Biochemist: The target is a bacterial protein containing the nickel-binding C-terminal domain of transcription factor NikR.

Target sequence: MSKRVGFVGIIIEDRKKAAHAVNEILSEHAEIIVARVGLPYRERGCSVITLIVDATTDELGALTGRLGALDGVTVKSGLTKQSPS

Starting antibody Fv: VH: QVQLVESGGGVVRPGRSLRLSCAASGFTFSSYDMNWVRQAPGKGLEWVAYISKSSSKIYYRDSVKGRFTISRDDSKNTLYLQMNSLRTEDTAVYYCARNPEFYVRGKPFVVLLDVWGLGTTVTVSS VL: DIVMTQSPLSLSVTPGEPASISCRSSQSVVYNKIINLLDWYLQKPGHSPQLLIYLASNRFSGVPDRFSGSGSGTEYTLKISRVEAEDVGVYYCMQSFEVPATFGQGTKLEIK

This is the structural model for those sequences.
Amino acid sequence: MSKRVGFVGIIIEDRKKAAHAVNEILSEHAEIIVARVGLPYRERGCSVITLIVDATTDELGALTGRLGALDGVTVKSGLTKQSPS
Amino acid sequence: QVQLVESGGGVVRPGRSLRLSCAASGFTFSSYDMNWVRQAPGKGLEWVAYISKSSSKIYYRDSVKGRFTISRDDSKNTLYLQMNSLRTEDTAVYYCARNPEFYVRGKPFVVLLDVWGLGTTVTVSS
Amino acid sequence: DIVMTQSPLSLSVTPGEPASISCRSSQSVVYNKIINLLDWYLQKPGHSPQLLIYLASNRFSGVPDRFSGSGSGTEYTLKISRVEAEDVGVYYCMQSFEVPATFGQGTKLEIK
Repeated sequence: MSKRVGFVGIIIEDRKKAAHAVNEILSEHAEIIVARVGLPYRERGCSVITLIVDATTDELGALTGRLGALDGVTVKSGLTKQSPS
Repeated sequence: QVQLVESGGGVVRPGRSLRLSCAASGFTFSSYDMNWVRQAPGKGLEWVAYISKSSSKIYYRDSVKGRFTISRDDSKNTLYLQMNSLRTEDTAVYYCARNPEFYVRGKPFVVLLDVWGLGTTVTVSS
Repeated sequence: DIVMTQSPLSLSVTPGEPASISCRSSQSVVYNKIINLLDWYLQKPGHSPQLLIYLASNRFSGVPDRFSGSGSGTEYTLKISRVEAEDVGVYYCMQSFEVPATFGQGTKLEIK
């Protein structure tokens, strides 16, 4: 399966204290993460992490599945049809 | 609330020195990379210097290398800019600015400025 | 140094109408063919700059959804779908592809 460029949005509710678990999962999948920006969004009581990934469908699914299983974590993702050249 | 407040600006003659300070509050200062950005009167923005959260990476624009030194004291939540051998072209409002956690594989650092201070004015004139 | 060129340098807009600002870089600011290292800032009159858009198209938290960014390579655009009085100020693009980071010369947006 070929790798494709993708986007992952992660919303972490501050009340659920999931940030450490999220960071641990991200470090275990570091090979597919090409960029990461972490920003608090205090107006809504959450933190936002934005990822750019270079991943197969299976690799992205493994990452998003683990993140989505955490209480207080919302994940949205997508892959392009092809990697940019 | 997250806040950055600069101080130490003033009026000096060319060749003199000033030390700017930036007091940080409302966030864990030691966890963030920091920058200085300046704006000459009536002009646009100009990035000046960067220091990483461990002080292990420091970068300057060429026009200030050797004259300016960026540093930080994490125990005081304070960023510094030591400005030596000041020139008239260094006249500007100086902003400190926070760099959020921003990782790009293969790059030593990336500038992104999510929190800005109020600015302190430096005037270098004869 | 990478030169960032904005156009127009000044823009006068009727409230409620759209606005568009372009930013061109003297070389590509796309890292590894994937990451657009281009950001947008607004400096309101008498205030410090504030981050609007990062990585070409991502709105910073608290930025209204009438702001959007697009582009790749050497050409980038900031759009405001319906300009409001609070949008007045100077807009800057910035590249962080290489040292030194550099800003465009700014686009002043006014209400007519």

Every structure and outcome here is predicted, not measured.

Numbering each chain sequentially, what comes of swapping heavy-chain glutamate 101 to histidine?

Structural biologist: This CDR-H3 residue forms a salt bridge with target Arg36 and a backbone hydrogen bond with Gly38. The swap is predicted to destabilize the complex. No reliable pose emerges, possibly because this template depends on the charge pair.

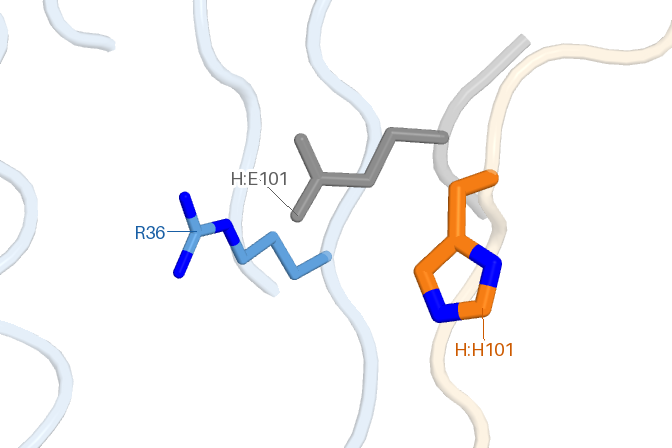
Heavy-chain glutamate 101 to histidine near target Arg36, with the old side chain gray, the new orange and the target blue. Each close-up shows one of several predicted models, with close polar atoms joined by dashes; the discussion ignores those that don't recur across predictions.

Biochemist: What about heavy-chain proline 100 to isoleucine and aspartate 114 to phenylalanine, with light-chain leucine 55 to serine?

Structural biologist: Pro100 rests against target Leu39, which Asp114 grazes, while Leu55 brushes target Val37 and Ile52. Together the swaps are predicted to be damaging. The pose is uncertain, and no single swap can be blamed.

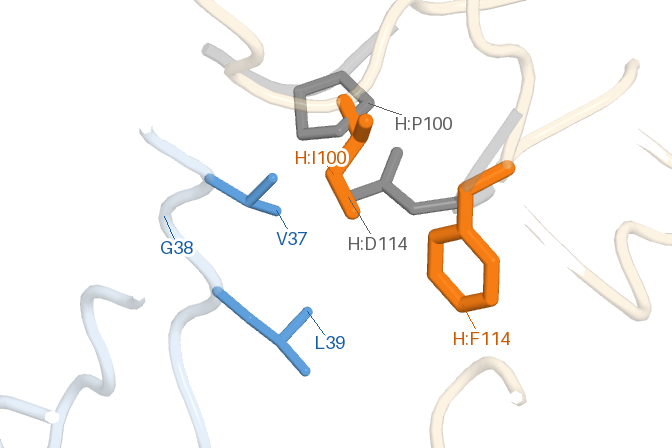
Heavy-chain proline 100 to isoleucine and aspartate 114 to phenylalanine, near target Val37, Gly38 and Leu39.

Biochemist: And light-chain tyrosine 54 to histidine?

Structural biologist: This framework tyrosine lies against target Val37 and Leu39 and hydrogen-bonds to Thr50. Histidine is predicted to destabilize the complex. Its placement is unclear, but a smaller, more polar ring probably suits that greasy patch poorly.

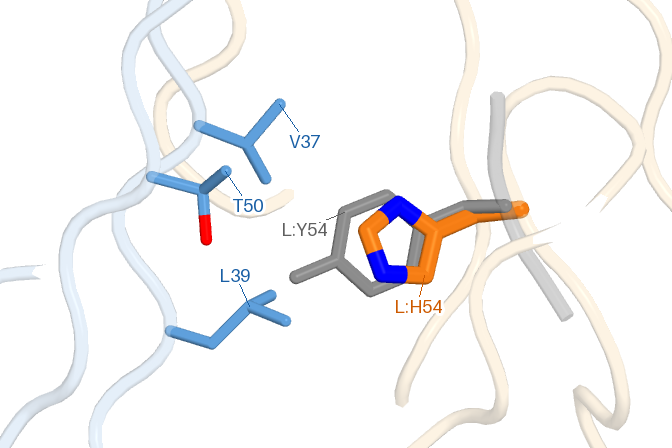
Light-chain tyrosine 54 to histidine, with target Val37, Leu39 and Thr50.

Biochemist: Heavy-chain tyrosine 103 to alanine?

Structural biologist: Tyr103, in CDR-H3, leans on target Arg36, and their backbones hydrogen-bond. The variant is predicted to be damaging and has no dependable pose. Alanine could still make the backbone bond, so the missing ring is the likely cause.

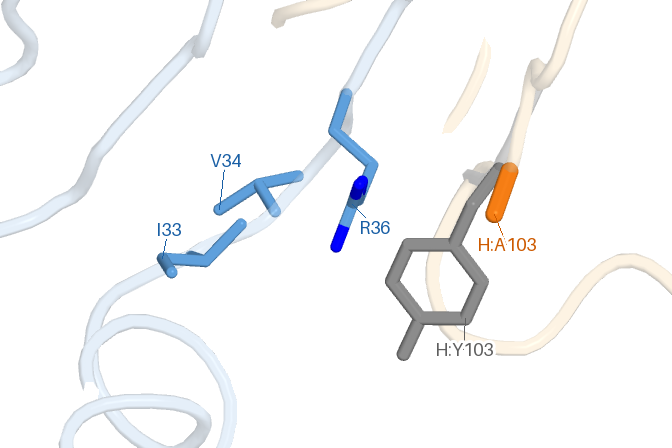
Heavy-chain tyrosine 103 to alanine, with target Ile33, Val34 and Arg36.

Biochemist: How does heavy-chain arginine 105 to lysine fare?

Structural biologist: Arg105, also in CDR-H3, hydrogen-bonds to the target backbone at Ala30, Glu31 and Ile33, and meets Val34 through packing and a backbone bond. Lysine is predicted to be tolerated, without gain, so the starting design remains the template. It keeps the Glu31 and Val34 contacts, suggesting the others are dispensable.

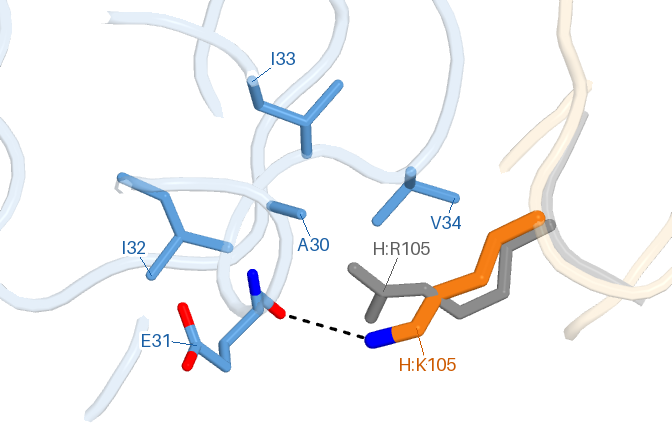
Heavy-chain arginine 105 to lysine, beside target Ala30 through Val34.

Biochemist: Suppose we combine heavy-chain valine 104 to alanine, arginine 105 to isoleucine and proline 108 to aspartate?

Structural biologist: Val104 skims target Val34 and Ala35, Arg105 makes the bonds just described, and Pro108 has no lasting contact. This is predicted to be severely damaging, leaving no trustworthy pose. Isoleucine's side chain cannot donate hydrogen bonds, which may contribute, but the effects cannot be separated.

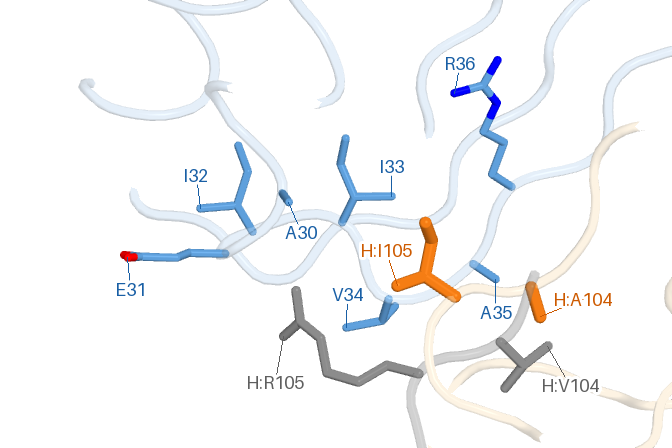
Heavy-chain arginine 105 to isoleucine and valine 104 to alanine, overlaid on the template's pose beside target Ala30 through Arg36.

Biochemist: Light-chain isoleucine 35 to valine?

Structural biologist: This CDR-L1 residue sits against target Val34, Ala35 and Ile52. Valine is predicted to stabilize the complex and enters the template. It touches the same residues, so the contacts don't explain the gain; perhaps the shorter side chain fits more easily.

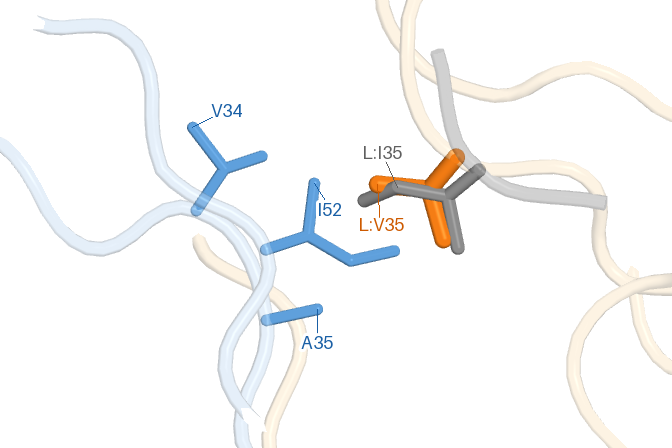
Light-chain isoleucine 35 to valine, with target Val34, Ala35 and Ile52.

Biochemist: Heavy-chain tyrosine 32 to phenylalanine?

Structural biologist: Tyr32, in CDR-H1, only grazes target Pro40. The swap is predicted to be neutral and is not kept. Phenylalanine makes no persistent contact, so that light touch probably matters little.

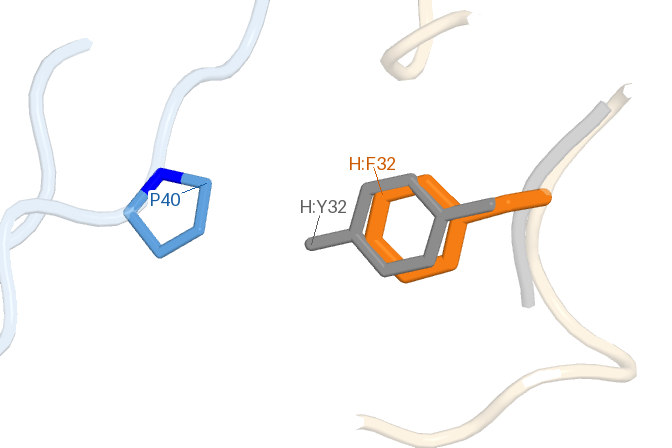
Heavy-chain tyrosine 32 to phenylalanine, near target Pro40.

Biochemist: What about light-chain phenylalanine 60 to isoleucine?

Structural biologist: Phe60, in CDR-L2, presses on target Leu39. Isoleucine is predicted to be advantageous and joins the template. The partner is still Leu39, against which a branched aliphatic chain may nest better than a flat ring.

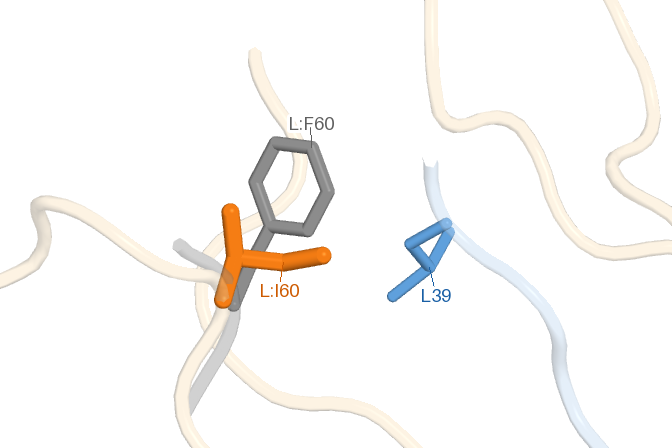
Light-chain phenylalanine 60 to isoleucine, beside target Leu39.

Biochemist: And heavy-chain glutamate 101 to histidine on this template?

Structural biologist: Here Glu101 makes only its backbone bond to target Gly38, without the salt bridge. Histidine is now predicted to be tolerated, though it isn't adopted. The backbone bond persists, and with no charge pair to lose, the swap plausibly costs less.

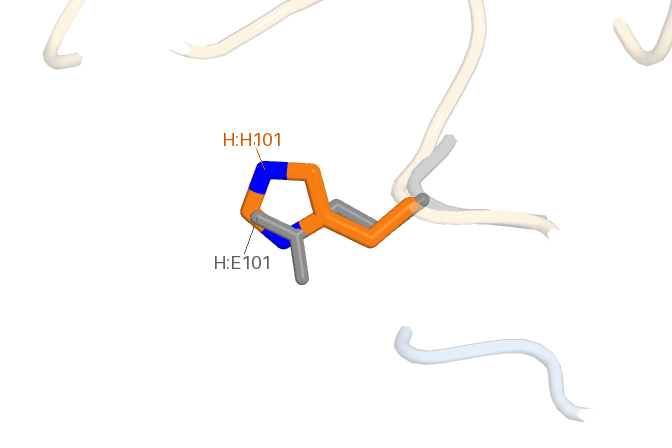
Heavy-chain glutamate 101 to histidine, with no target residue near enough to draw.

Biochemist: Light-chain tyrosine 54 to histidine again?

Structural biologist: Tyr54 now covers target Val37, Leu39 and Thr50, still hydrogen-bonding to the last. Once more, histidine is predicted to be damaging. It retains only Val37, and light-chain Ile60 also loses target Leu39, suggesting that the larger ring supports neighboring packing.

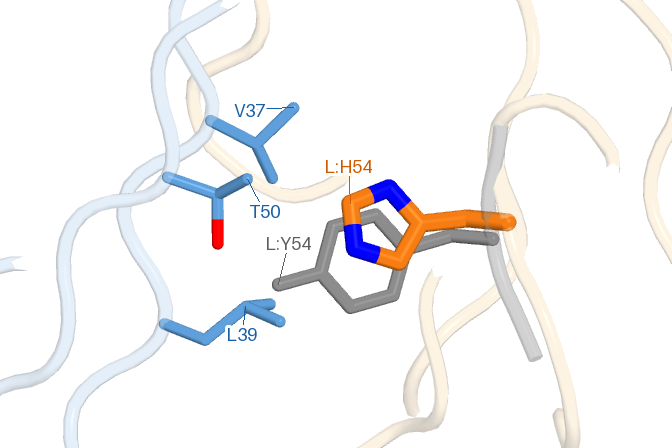
Light-chain tyrosine 54 to histidine, beside target Val37, Leu39 and Thr50.

Biochemist: What of heavy-chain glycine 26 to tryptophan, glutamate 101 to histidine and arginine 105 to lysine together?

Structural biologist: The backbone of Gly26, in CDR-H1, bonds to target Arg42. Glu101 pairs with target Gly38, and Arg105 holds target Ala30, Glu31, Ile33 and Val34. The combination is predicted to leave stability about unchanged, so the template stands. Trp26 has no steady contact, His101 keeps Gly38, and Lys105 keeps Glu31 and Val34. The lost bonds may be minor or offset.

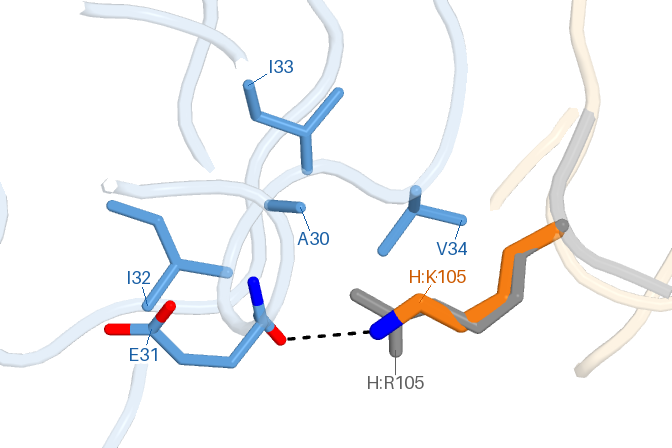
This variant's heavy-chain arginine 105 to lysine swap, beside target Ala30 through Val34.

Biochemist: And heavy-chain tyrosine 32 to aspartate, glutamate 101 to arginine and arginine 105 to tyrosine?

Structural biologist: Tyr32 brushes target Pro40, while Glu101 and Arg105 hold the target backbone as before. These swaps are predicted to destabilize the complex greatly, and no credible pose results. Arg101 might repel target Arg36, or Tyr105 might fit poorly, but neither is tested alone.

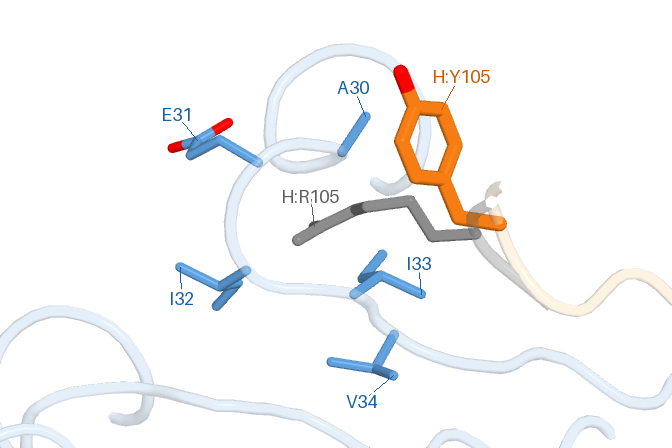
Heavy-chain arginine 105 to tyrosine, overlaid on the template's pose beside target Ala30 through Val34.

Biochemist: Heavy-chain tyrosine 103 to phenylalanine?

Structural biologist: Tyr103 has its packing and backbone bond with target Arg36. Phenylalanine is predicted to be tolerated, with no advantage, so tyrosine stays. Both contacts survive. Given the alanine result, the ring seems to matter more than its hydroxyl.

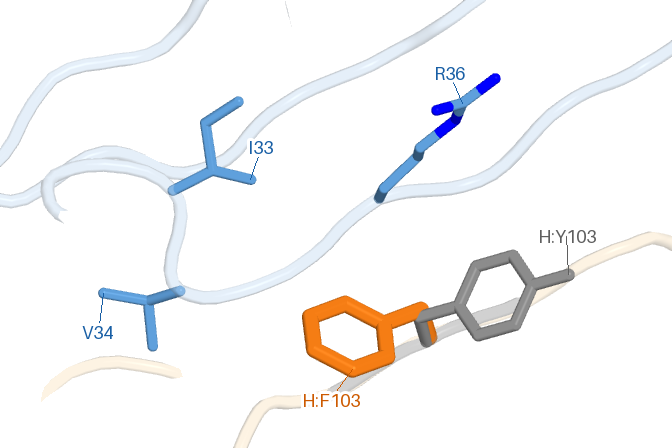
Heavy-chain tyrosine 103 to phenylalanine, with target Ile33, Val34 and Arg36.

Biochemist: How about heavy-chain glutamate 101 to histidine, arginine 105 to lysine and proline 108 to aspartate?

Structural biologist: Glu101 and Arg105 hold the same stretches of target backbone, and Pro108, in CDR-H3, has no regular partner. The trio is predicted to stabilize the complex, and all three carry forward. His101 keeps target Gly38, Lys105 keeps target Glu31 and Val34, and heavy-chain Leu112 newly meets target Val37. Asp108 makes no steady contact, so the loop may be settling differently. It is never tested alone, and the credit belongs to the combination.

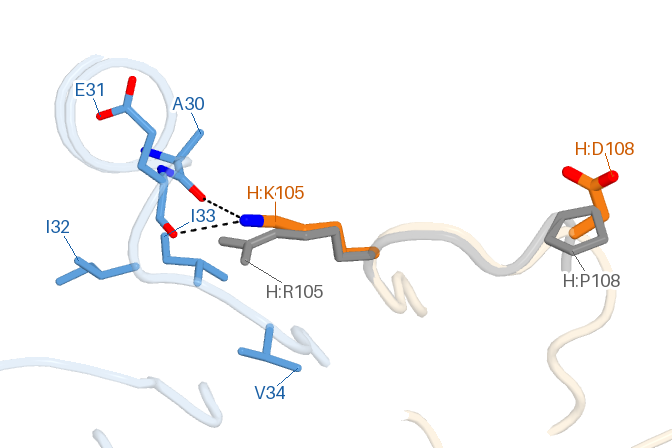
Heavy-chain arginine 105 to lysine and proline 108 to aspartate, with target Ala30 through Val34.

Biochemist: Light-chain tyrosine 54 to phenylalanine?

Structural biologist: Tyr54 lies across target Val37, Leu39 and Thr50, hydrogen-bonded to Thr50. Removing its hydroxyl is predicted to be advantageous, and this variant becomes the template. The packing remains without the bond, which perhaps never repaid the cost of burying a polar group.

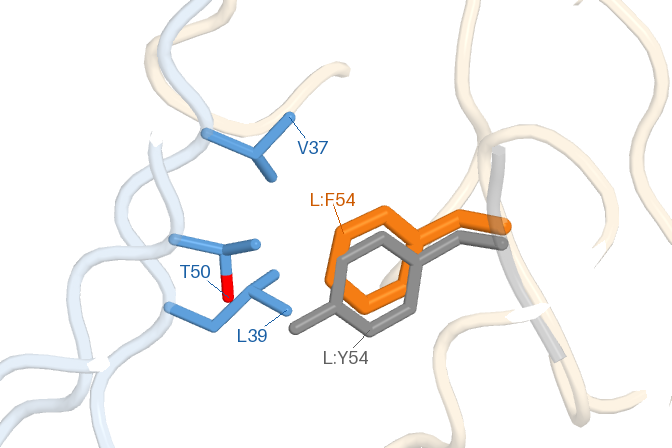
Light-chain tyrosine 54 to phenylalanine, with target Val37, Leu39 and Thr50.

Biochemist: Light-chain isoleucine 34 to proline?

Structural biologist: This CDR-L1 residue contacts target Val5 and Asp54. Proline is predicted to destabilize the complex. It keeps Val5 but trades Asp54 for target Ile52, and its rigid ring may distort the loop.

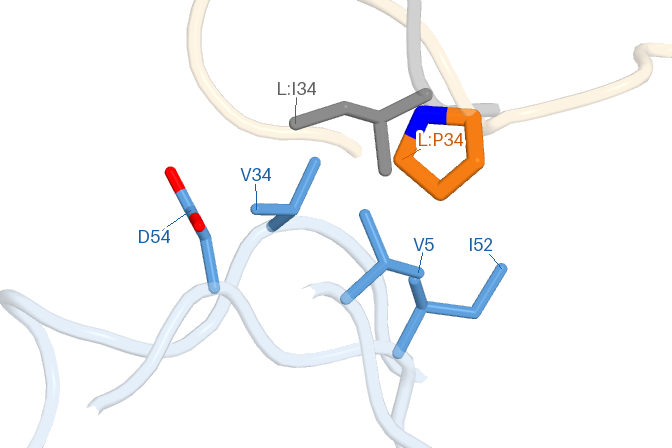
Light-chain isoleucine 34 to proline, with target Val5, Val34, Ile52 and Asp54.

Biochemist: And light-chain phenylalanine 54 to valine?

Structural biologist: Phe54 spans target Val37, Leu39 and Thr50. Valine is predicted to be highly damaging. It just grazes Val37 and seems too short to cover the patch.

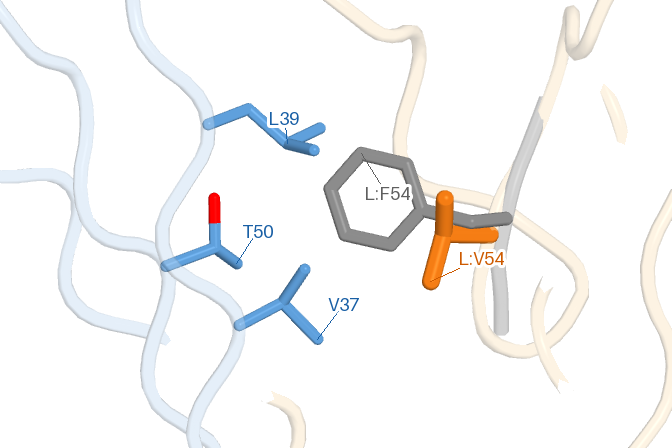
Light-chain phenylalanine 54 to valine, with target Val37, Leu39 and Thr50.

Biochemist: Which design comes out best?

Structural biologist: The template with light-chain Val35, Phe54 and Ile60 and heavy-chain His101, Lys105 and Asp108. It is predicted to form a far more stable complex than the starting design, with moderate confidence in the interface.

Its sequence: VH: QVQLVESGGGVVRPGRSLRLSCAASGFTFSSYDMNWVRQAPGKGLEWVAYISKSSSKIYYRDSVKGRFTISRDDSKNTLYLQMNSLRTEDTAVYYCARNPHFYVKGKDFVVLLDVWGLGTTVTVSS VL: DIVMTQSPLSLSVTPGEPASISCRSSQSVVYNKIVNLLDWYLQKPGHSPQLLIFLASNRISGVPDRFSGSGSGTEYTLKISRVEAEDVGVYYCMQSFEVPATFGQGTKLEIK

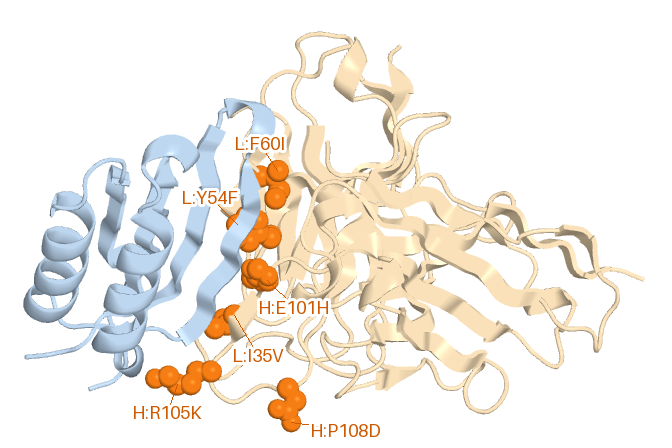
The final complex, with the target pale blue, the binder pale orange and the changed side chains as orange spheres.

Biochemist: So what does this target want from a binder?

Structural biologist: The predictions favor a CDR-H3 that pairs backbone to backbone with the target strand, heavy-chain positions 101, 103 and 105 meeting target Gly38, Arg36 and Val34. Position 103 suits an aromatic ring, and 105 a long, positive hydrogen-bond donor. Histidine at 101 is tolerated where the salt bridge is already absent, and helps in combination with Lys105 and Asp108.

They also favor closely fitted nonpolar side chains on the light chain: phenylalanine at 54 over target Val37, Leu39 and Thr50, isoleucine at 60 against target Leu39, valine at 35 against target Ala35 and Ile52, and isoleucine at 34 against target Val5. They argue against histidine or valine at light-chain 54, proline at light-chain 34 and alanine at heavy-chain 103. Isoleucine or tyrosine at heavy-chain 105 also looks risky, though that evidence comes only from combined swaps.